Designing a minibinder against ribosomal protein uS7

How does a small protein grip a surface where charged and oily groups sit side by side? That is the problem posed by this site on small ribosomal subunit protein uS7. Its helical surface mixes lysines and acidic residues with alanines, methionine and aromatic rings, and a nearby strand adds serine and tyrosine.

Target sequence: MTRKGDYEKRKPVEPDSKFKSTQVQRFINRVMRNGKKSTAQRIVYSSFDLVKEKTKQEPIEIFKKAIRNVTPLVKVKARRIGGSTYQVPIEVGQFEGESLGSRWLINAAKSRSGKSFSEKLASELSDAFNGQGTAVKKKEDTHKMAEANKAFAHYRY

Starting binder, 63 residues: SEYEKLSPREKRMYRRHVRALRAARRGSRAGERELPELLKEYVRNFTLEEVKKIAAAIIEEMQ

At the start, the binder's first helix meets target F152 and Y155. Its second reaches target S84 and Y86 on the strand, as well as helical residues from D141 to F152, and its third lies along the target from H143 to Y155. All structures and binding outcomes here are computed predictions rather than measurements. Each variant is compared with the parent sequence, meaning the best design so far.

Is L48->E, in the binder's third helix, likely to make it stickier toward the target?

Prediction: No, likely less sticky. The leucine rests against target H143, K144 and E147, whereas the glutamate variant cannot be placed reliably. Lost nonpolar contact and a negative charge near target E147 are plausible causes. The parent keeps L48.

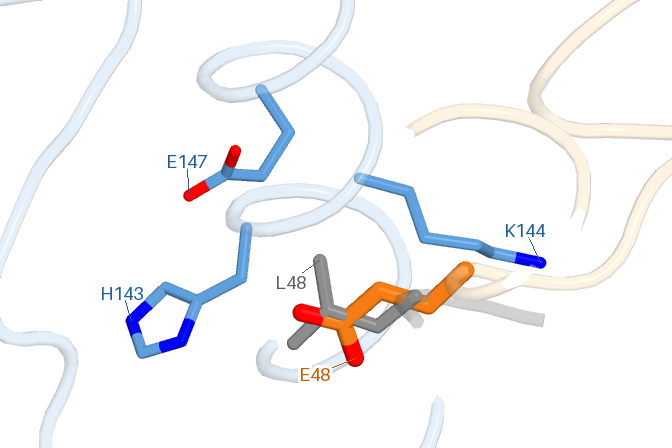
Binder edit L48->E beside target H143, K144 and E147, with the old side chain gray, the new one orange and target residues blue. Throughout, dashed lines are the polar contacts of just the one model drawn; only those that persist from model to model count as bonds in the text.

Does V51->N, also in the binder's third helix, improve or worsen binding?

Prediction: It worsens it. Valine sits against target K144, E147 and A148, and with asparagine the binding arrangement becomes uncertain. Lysine and glutamate have hydrocarbon stems beneath their charged tips, so this patch may suit a nonpolar group better than an amide. The edit is dropped.

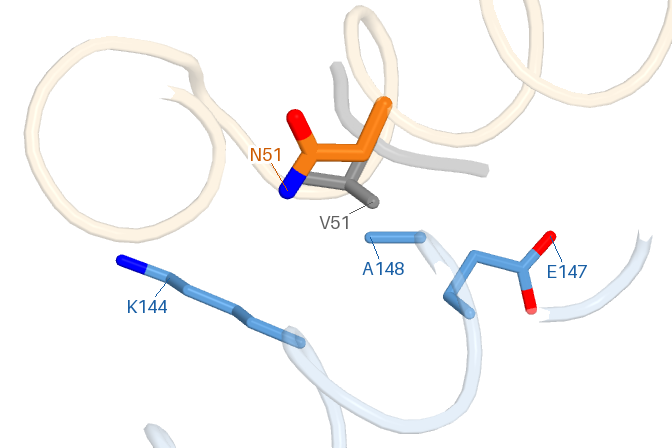
Binder edit V51->N with target K144, E147 and A148.

Should I59->E, late in the binder's third helix, be considered a downgrade from the parent sequence?

Prediction: No, essentially a lateral move. Isoleucine lies against target K150 and H154, while glutamate only grazes K150. An attraction to that lysine might offset the lost packing, although no salt bridge is seen. The parent keeps I59.

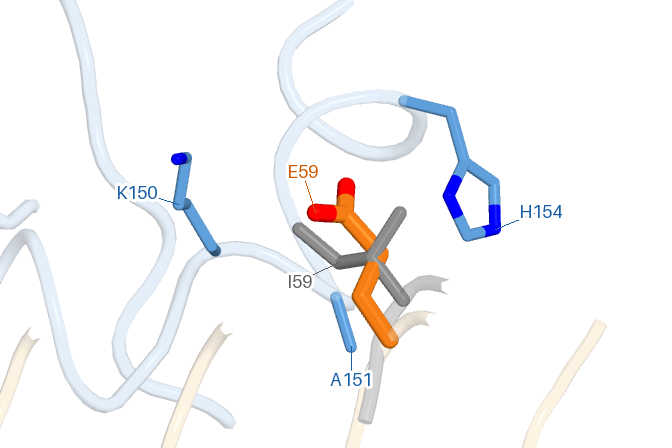
Binder edit I59->E with target K150, A151 and H154.

How does L21->K, in the binder's first helix, change binding?

Prediction: It leaves binding about as it is. Leucine contacts the aromatic target residues F152 and Y155. The lysine variant has no dependable modelled position, so its contacts cannot explain the neutral result. The parent is unchanged.

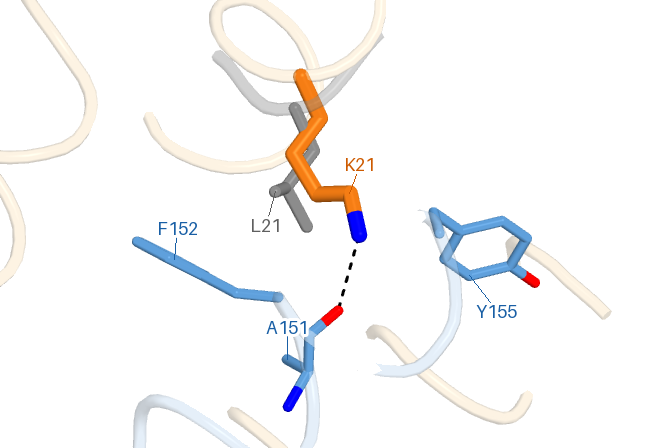
Binder edit L21->K with target A151, F152 and Y155.

Is V51->I, in the binder's third helix, an upgrade?

Prediction: Yes, a large upgrade. Isoleucine touches the same target residues as valine: K144, E147 and A148. It keeps valine's branch next to the backbone and adds a carbon, which probably fills the space beside the small alanine more completely. I51 is carried forward into the parent sequence.

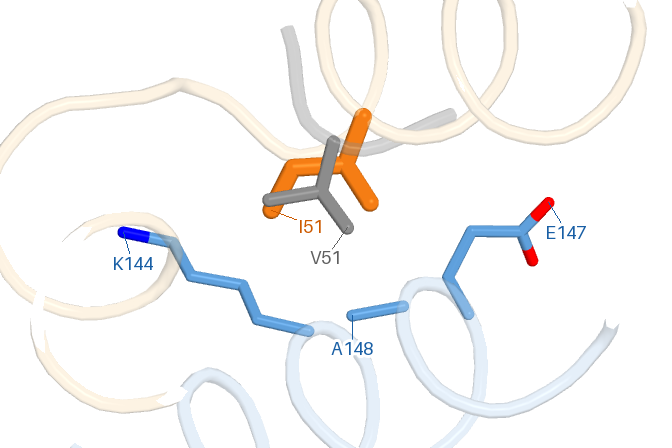
Binder edit V51->I with target K144, E147 and A148.

Is Q63->F, at the binder's C-terminal tip, likely to make it stickier?

Prediction: No, likely far less sticky. Glutamine only brushes target H154, and phenylalanine settles against it, but elsewhere binder L48 loses contact with target H143. That exchange does not readily explain so large a decline, and it shows that a new contact need not mean a better design. Q63 stays.

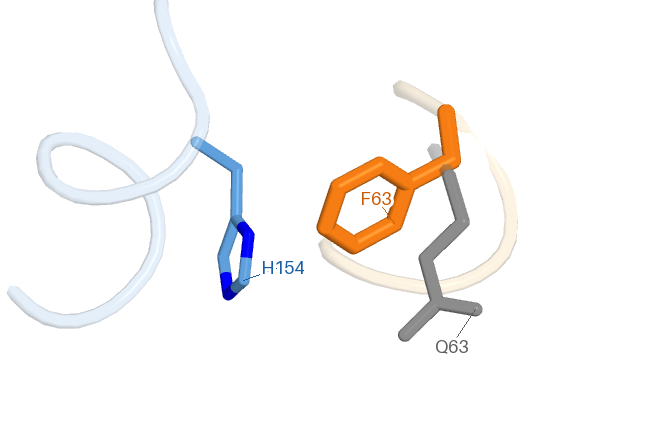
Binder edit Q63->F with target H154.

Does I51->L, in the binder's third helix, improve or worsen binding?

Prediction: It worsens it greatly. Leucine keeps target A148 but gives up K144 and E147, and the binder shifts. Target F152 trades binder L21 and L35 for Y42 and A55, binder Y42 leaves target A148, and binder V43 gains packing against target K144. Because leucine and isoleucine are isomers, the position of the branch seems to matter. I51 stays.

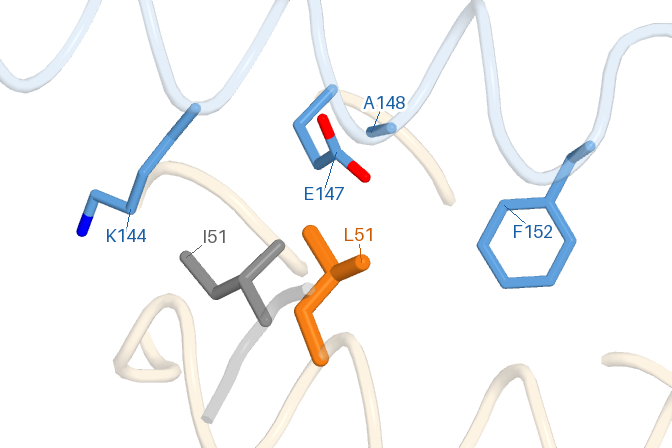
Binder edit I51->L with target K144, E147, A148 and F152.

Should L48->Q, early in the binder's third helix, count as a downgrade?

Prediction: Yes, a downgrade. Leucine's packing against target H143, K144 and E147 fades to glancing contact with glutamine. Since an uncharged replacement also does worse, charge repulsion is unlikely to be the whole story at this position. The parent keeps L48.

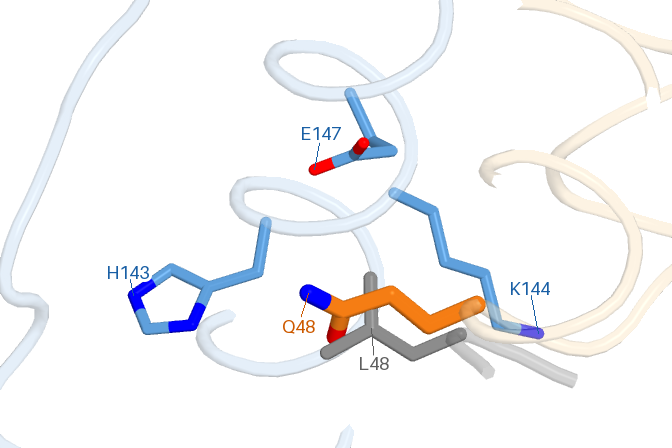
Binder edit L48->Q with target H143, K144 and E147.

What does I51->E, in the binder's third helix, do to binding?

Prediction: It erodes binding severely. Isoleucine's fit against target K144, E147 and A148 gives way to a complex that cannot be modelled with confidence. A carboxylate here would probably have to shed water close to target E147, a cost that nearby K144 may not repay. The edit is dropped.

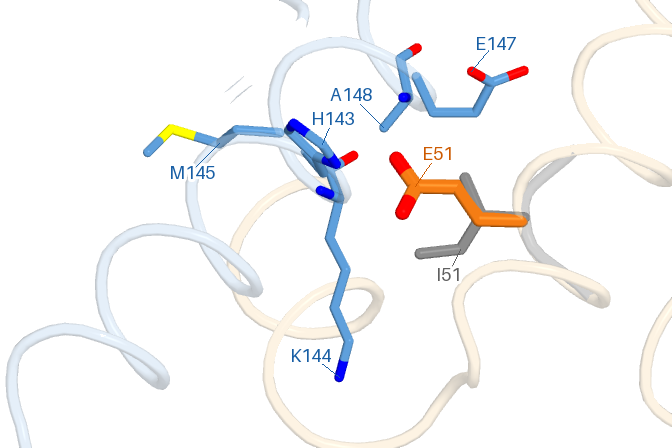
Binder edit I51->E, with the variant laid onto the parent's pose, beside target H143, K144, M145, E147 and A148.

Is A55->S, midway along the binder's third helix, an upgrade?

Prediction: Yes, an upgrade. Alanine scarcely reaches target E147, whereas serine forms a hydrogen bond to that residue's backbone. The hydroxyl appears to add a polar link with little extra bulk. S55 joins I51 in the parent sequence.

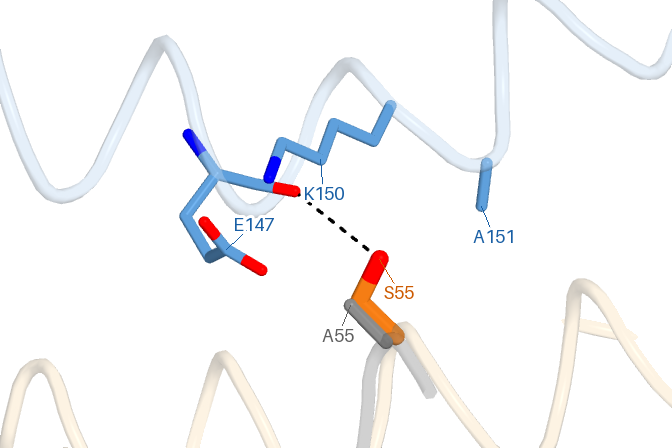
Binder edit A55->S with target E147, K150 and A151.

Is L35->Y, in the binder's second helix, likely to make it stickier?

Prediction: No, likely less sticky. In the current parent, leucine leans on target F152, while tyrosine meets target Y86 instead. Binder V43 gains packing with target K144 and M145, binder I59 swaps target K150 for A151, and binder L39 loses target N149. The gains apparently fail to cover the losses, and L35 stays.

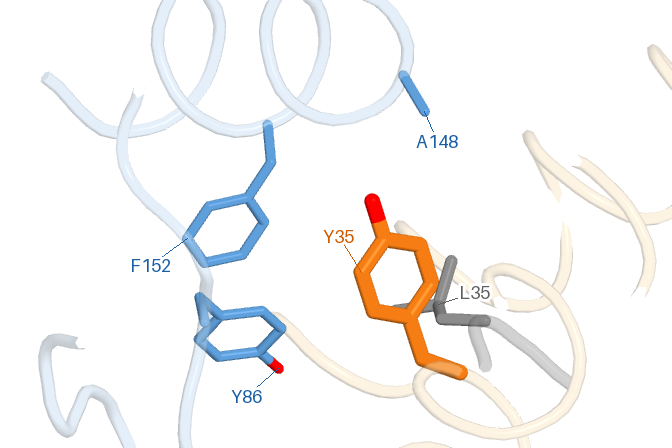
Binder edit L35->Y with target Y86, A148 and F152.

Does V43->S, late in the binder's second helix, improve or worsen binding?

Prediction: It worsens it greatly. Serine replaces valine's packing against target D141 with a hydrogen bond to the same residue. The backbone hydrogen bond to target K144 survives, but binder I59 loses target K150. The new bond, which must compete with water, may be a poor substitute for valine's nonpolar bulk. V43 stays.

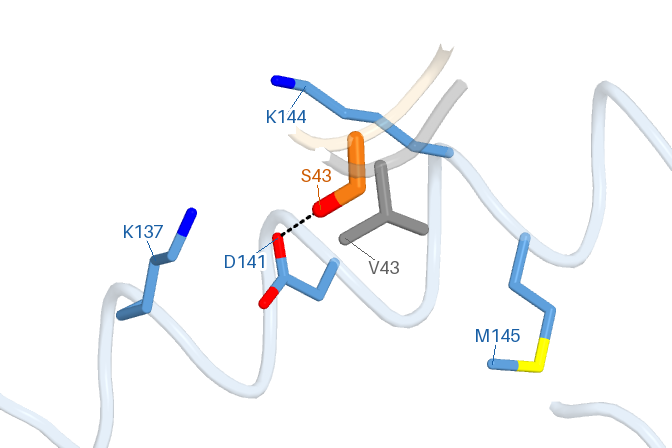
Binder edit V43->S with target K137, D141, K144 and M145.

Should the first-helix edit L21->K be considered a downgrade now that the binder carries I51 and S55?

Prediction: Yes, a downgrade. Leucine's contact with target F152 is replaced by hydrogen bonds from lysine to the backbone of target A151 and A153. Binder L39 also moves from target N149 to M145. The same edit is neutral in the starting design, so the cost of giving up leucine seems to depend on the rest of the interface. L21 stays.

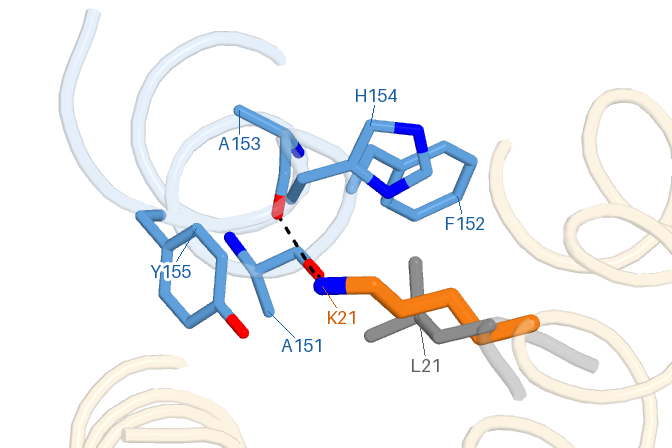
Binder edit L21->K with target A151, F152, A153, H154 and Y155.

How does I59->Y, in the binder's third helix, change binding?

Prediction: It erodes binding. Isoleucine spans target K150 and H154, but tyrosine retains only H154. Since glutamate is tolerated in an earlier parent with little packing, the ring's bulk may matter more than the lost contact alone. The parent keeps I59.

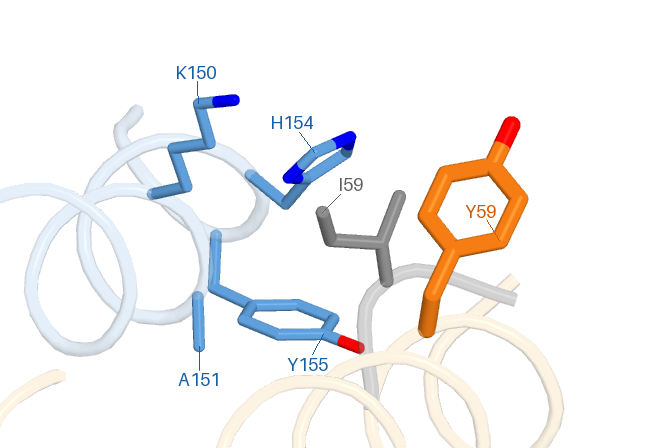
Binder edit I59->Y with target K150, A151, H154 and Y155.

Is L48->M, in the binder's third helix, an upgrade?

Prediction: No, a downgrade. Methionine meets target H143, K144 and E147 just as leucine does, though binder I59 loses target H154. With glutamate and glutamine also doing worse, this position seems to favor leucine's branched shape as well as its nonpolar character. The edit is dropped.

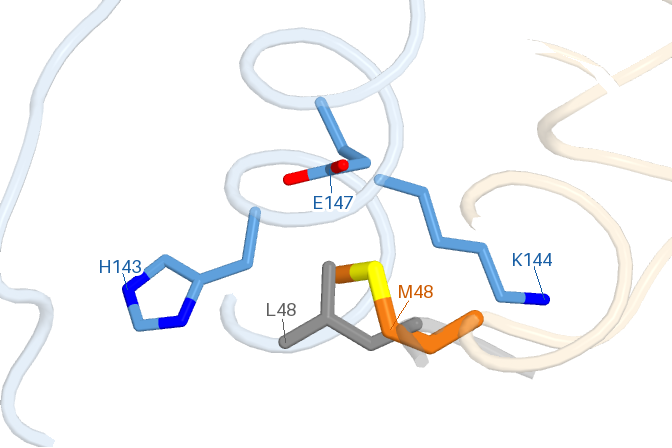
Binder edit L48->M with target H143, K144 and E147.

Is V43->Y, in the binder's second helix, likely to make it stickier?

Prediction: No, likely far less sticky. Valine nestles against target D141 and makes a backbone hydrogen bond to target K144, while the tyrosine variant yields no trustworthy arrangement. The ring may be too large. Together with the serine result, this suggests a preference for a compact nonpolar side chain. V43 stays.

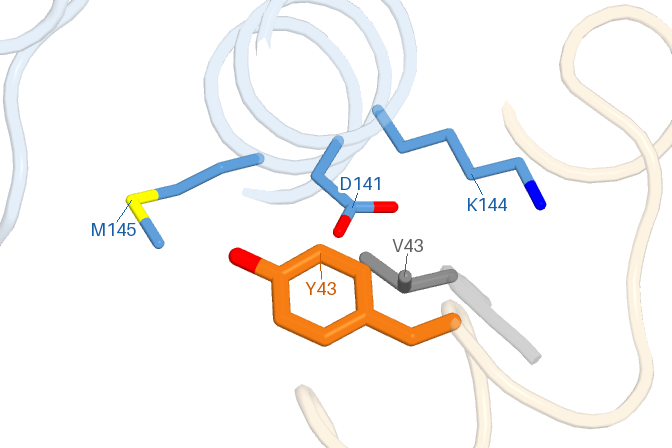
Binder edit V43->Y with target D141, K144 and M145.

Does L39->V, in the binder's second helix, improve or worsen binding?

Prediction: It improves it. Leucine contacts polar target N149, whereas valine contacts nonpolar M145. Binder V43 gains packing with target K144 and M145, and binder I59 with target A151, although binder S55 loses its hydrogen bond to target E147. The shorter side chain may let the helices settle together more snugly. V39 is carried forward.

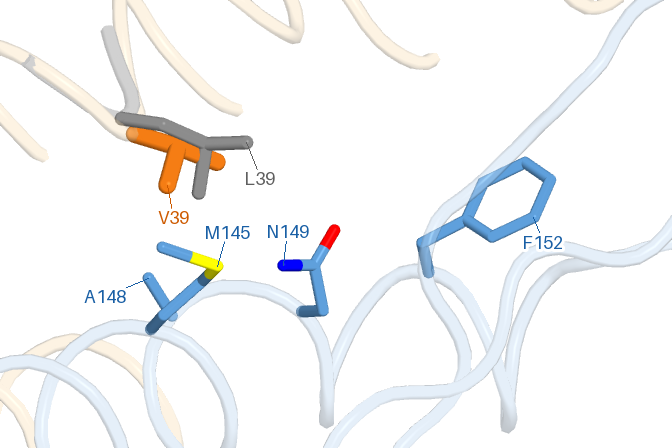
Binder edit L39->V with target M145, A148, N149 and F152.

The best design overall combines L39->V, V51->I and A55->S. It is predicted to bind far better than the starting binder, and its interface is modelled with confidence.

Final sequence: SEYEKLSPREKRMYRRHVRALRAARRGSRAGERELPELVKEYVRNFTLEEIKKISAAIIEEMQ

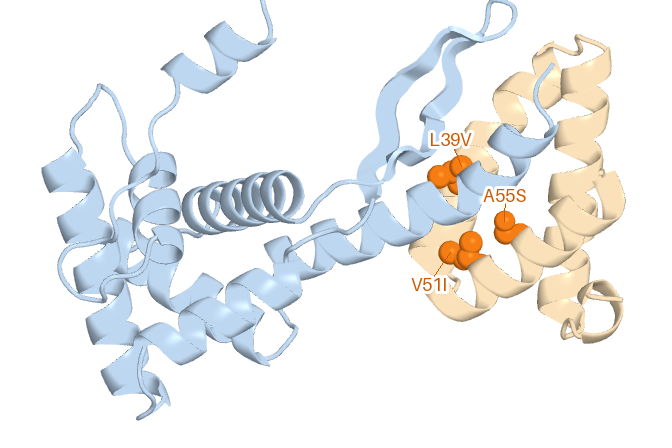
The whole final complex, with the target pale blue, the binder pale orange and the side chains that differ from the start as orange spheres.

What does this target want from a binder? The predictions favor closely fitted aliphatic side chains, even against charged residues. The clearest case is binder position 51, where isoleucine sits on target K144, E147 and A148 and does far better than valine, leucine or glutamate. Beside it, binder position 48 favors leucine against target H143, K144 and E147. On the binder's second helix, valine is favored at 43, against target D141, K144 and M145, and at 39, against M145. Serine is favored over alanine at binder position 55, although its hydrogen bond is absent from the final model and its value there is untested.

Around this core, the favored design covers target F152 with binder L21 and L35, and target Y155 with binder L21, R25 and M62. Binder I59 lies across target K150, A151 and H154. Hydrogen bonds join binder R25, E32 and Q63 to target Y155, S84 and H154, respectively, though no variant tests R25, E32 or M62.

The predictions argue against polar or acidic replacements at binder positions 48 and 51, serine at 43, and aromatic rings at 35, 43, 59 and 63. They favor preserving nonpolar packing over trading it for a hydrogen bond, and treating even a swap between similar hydrophobic residues as a real change of shape.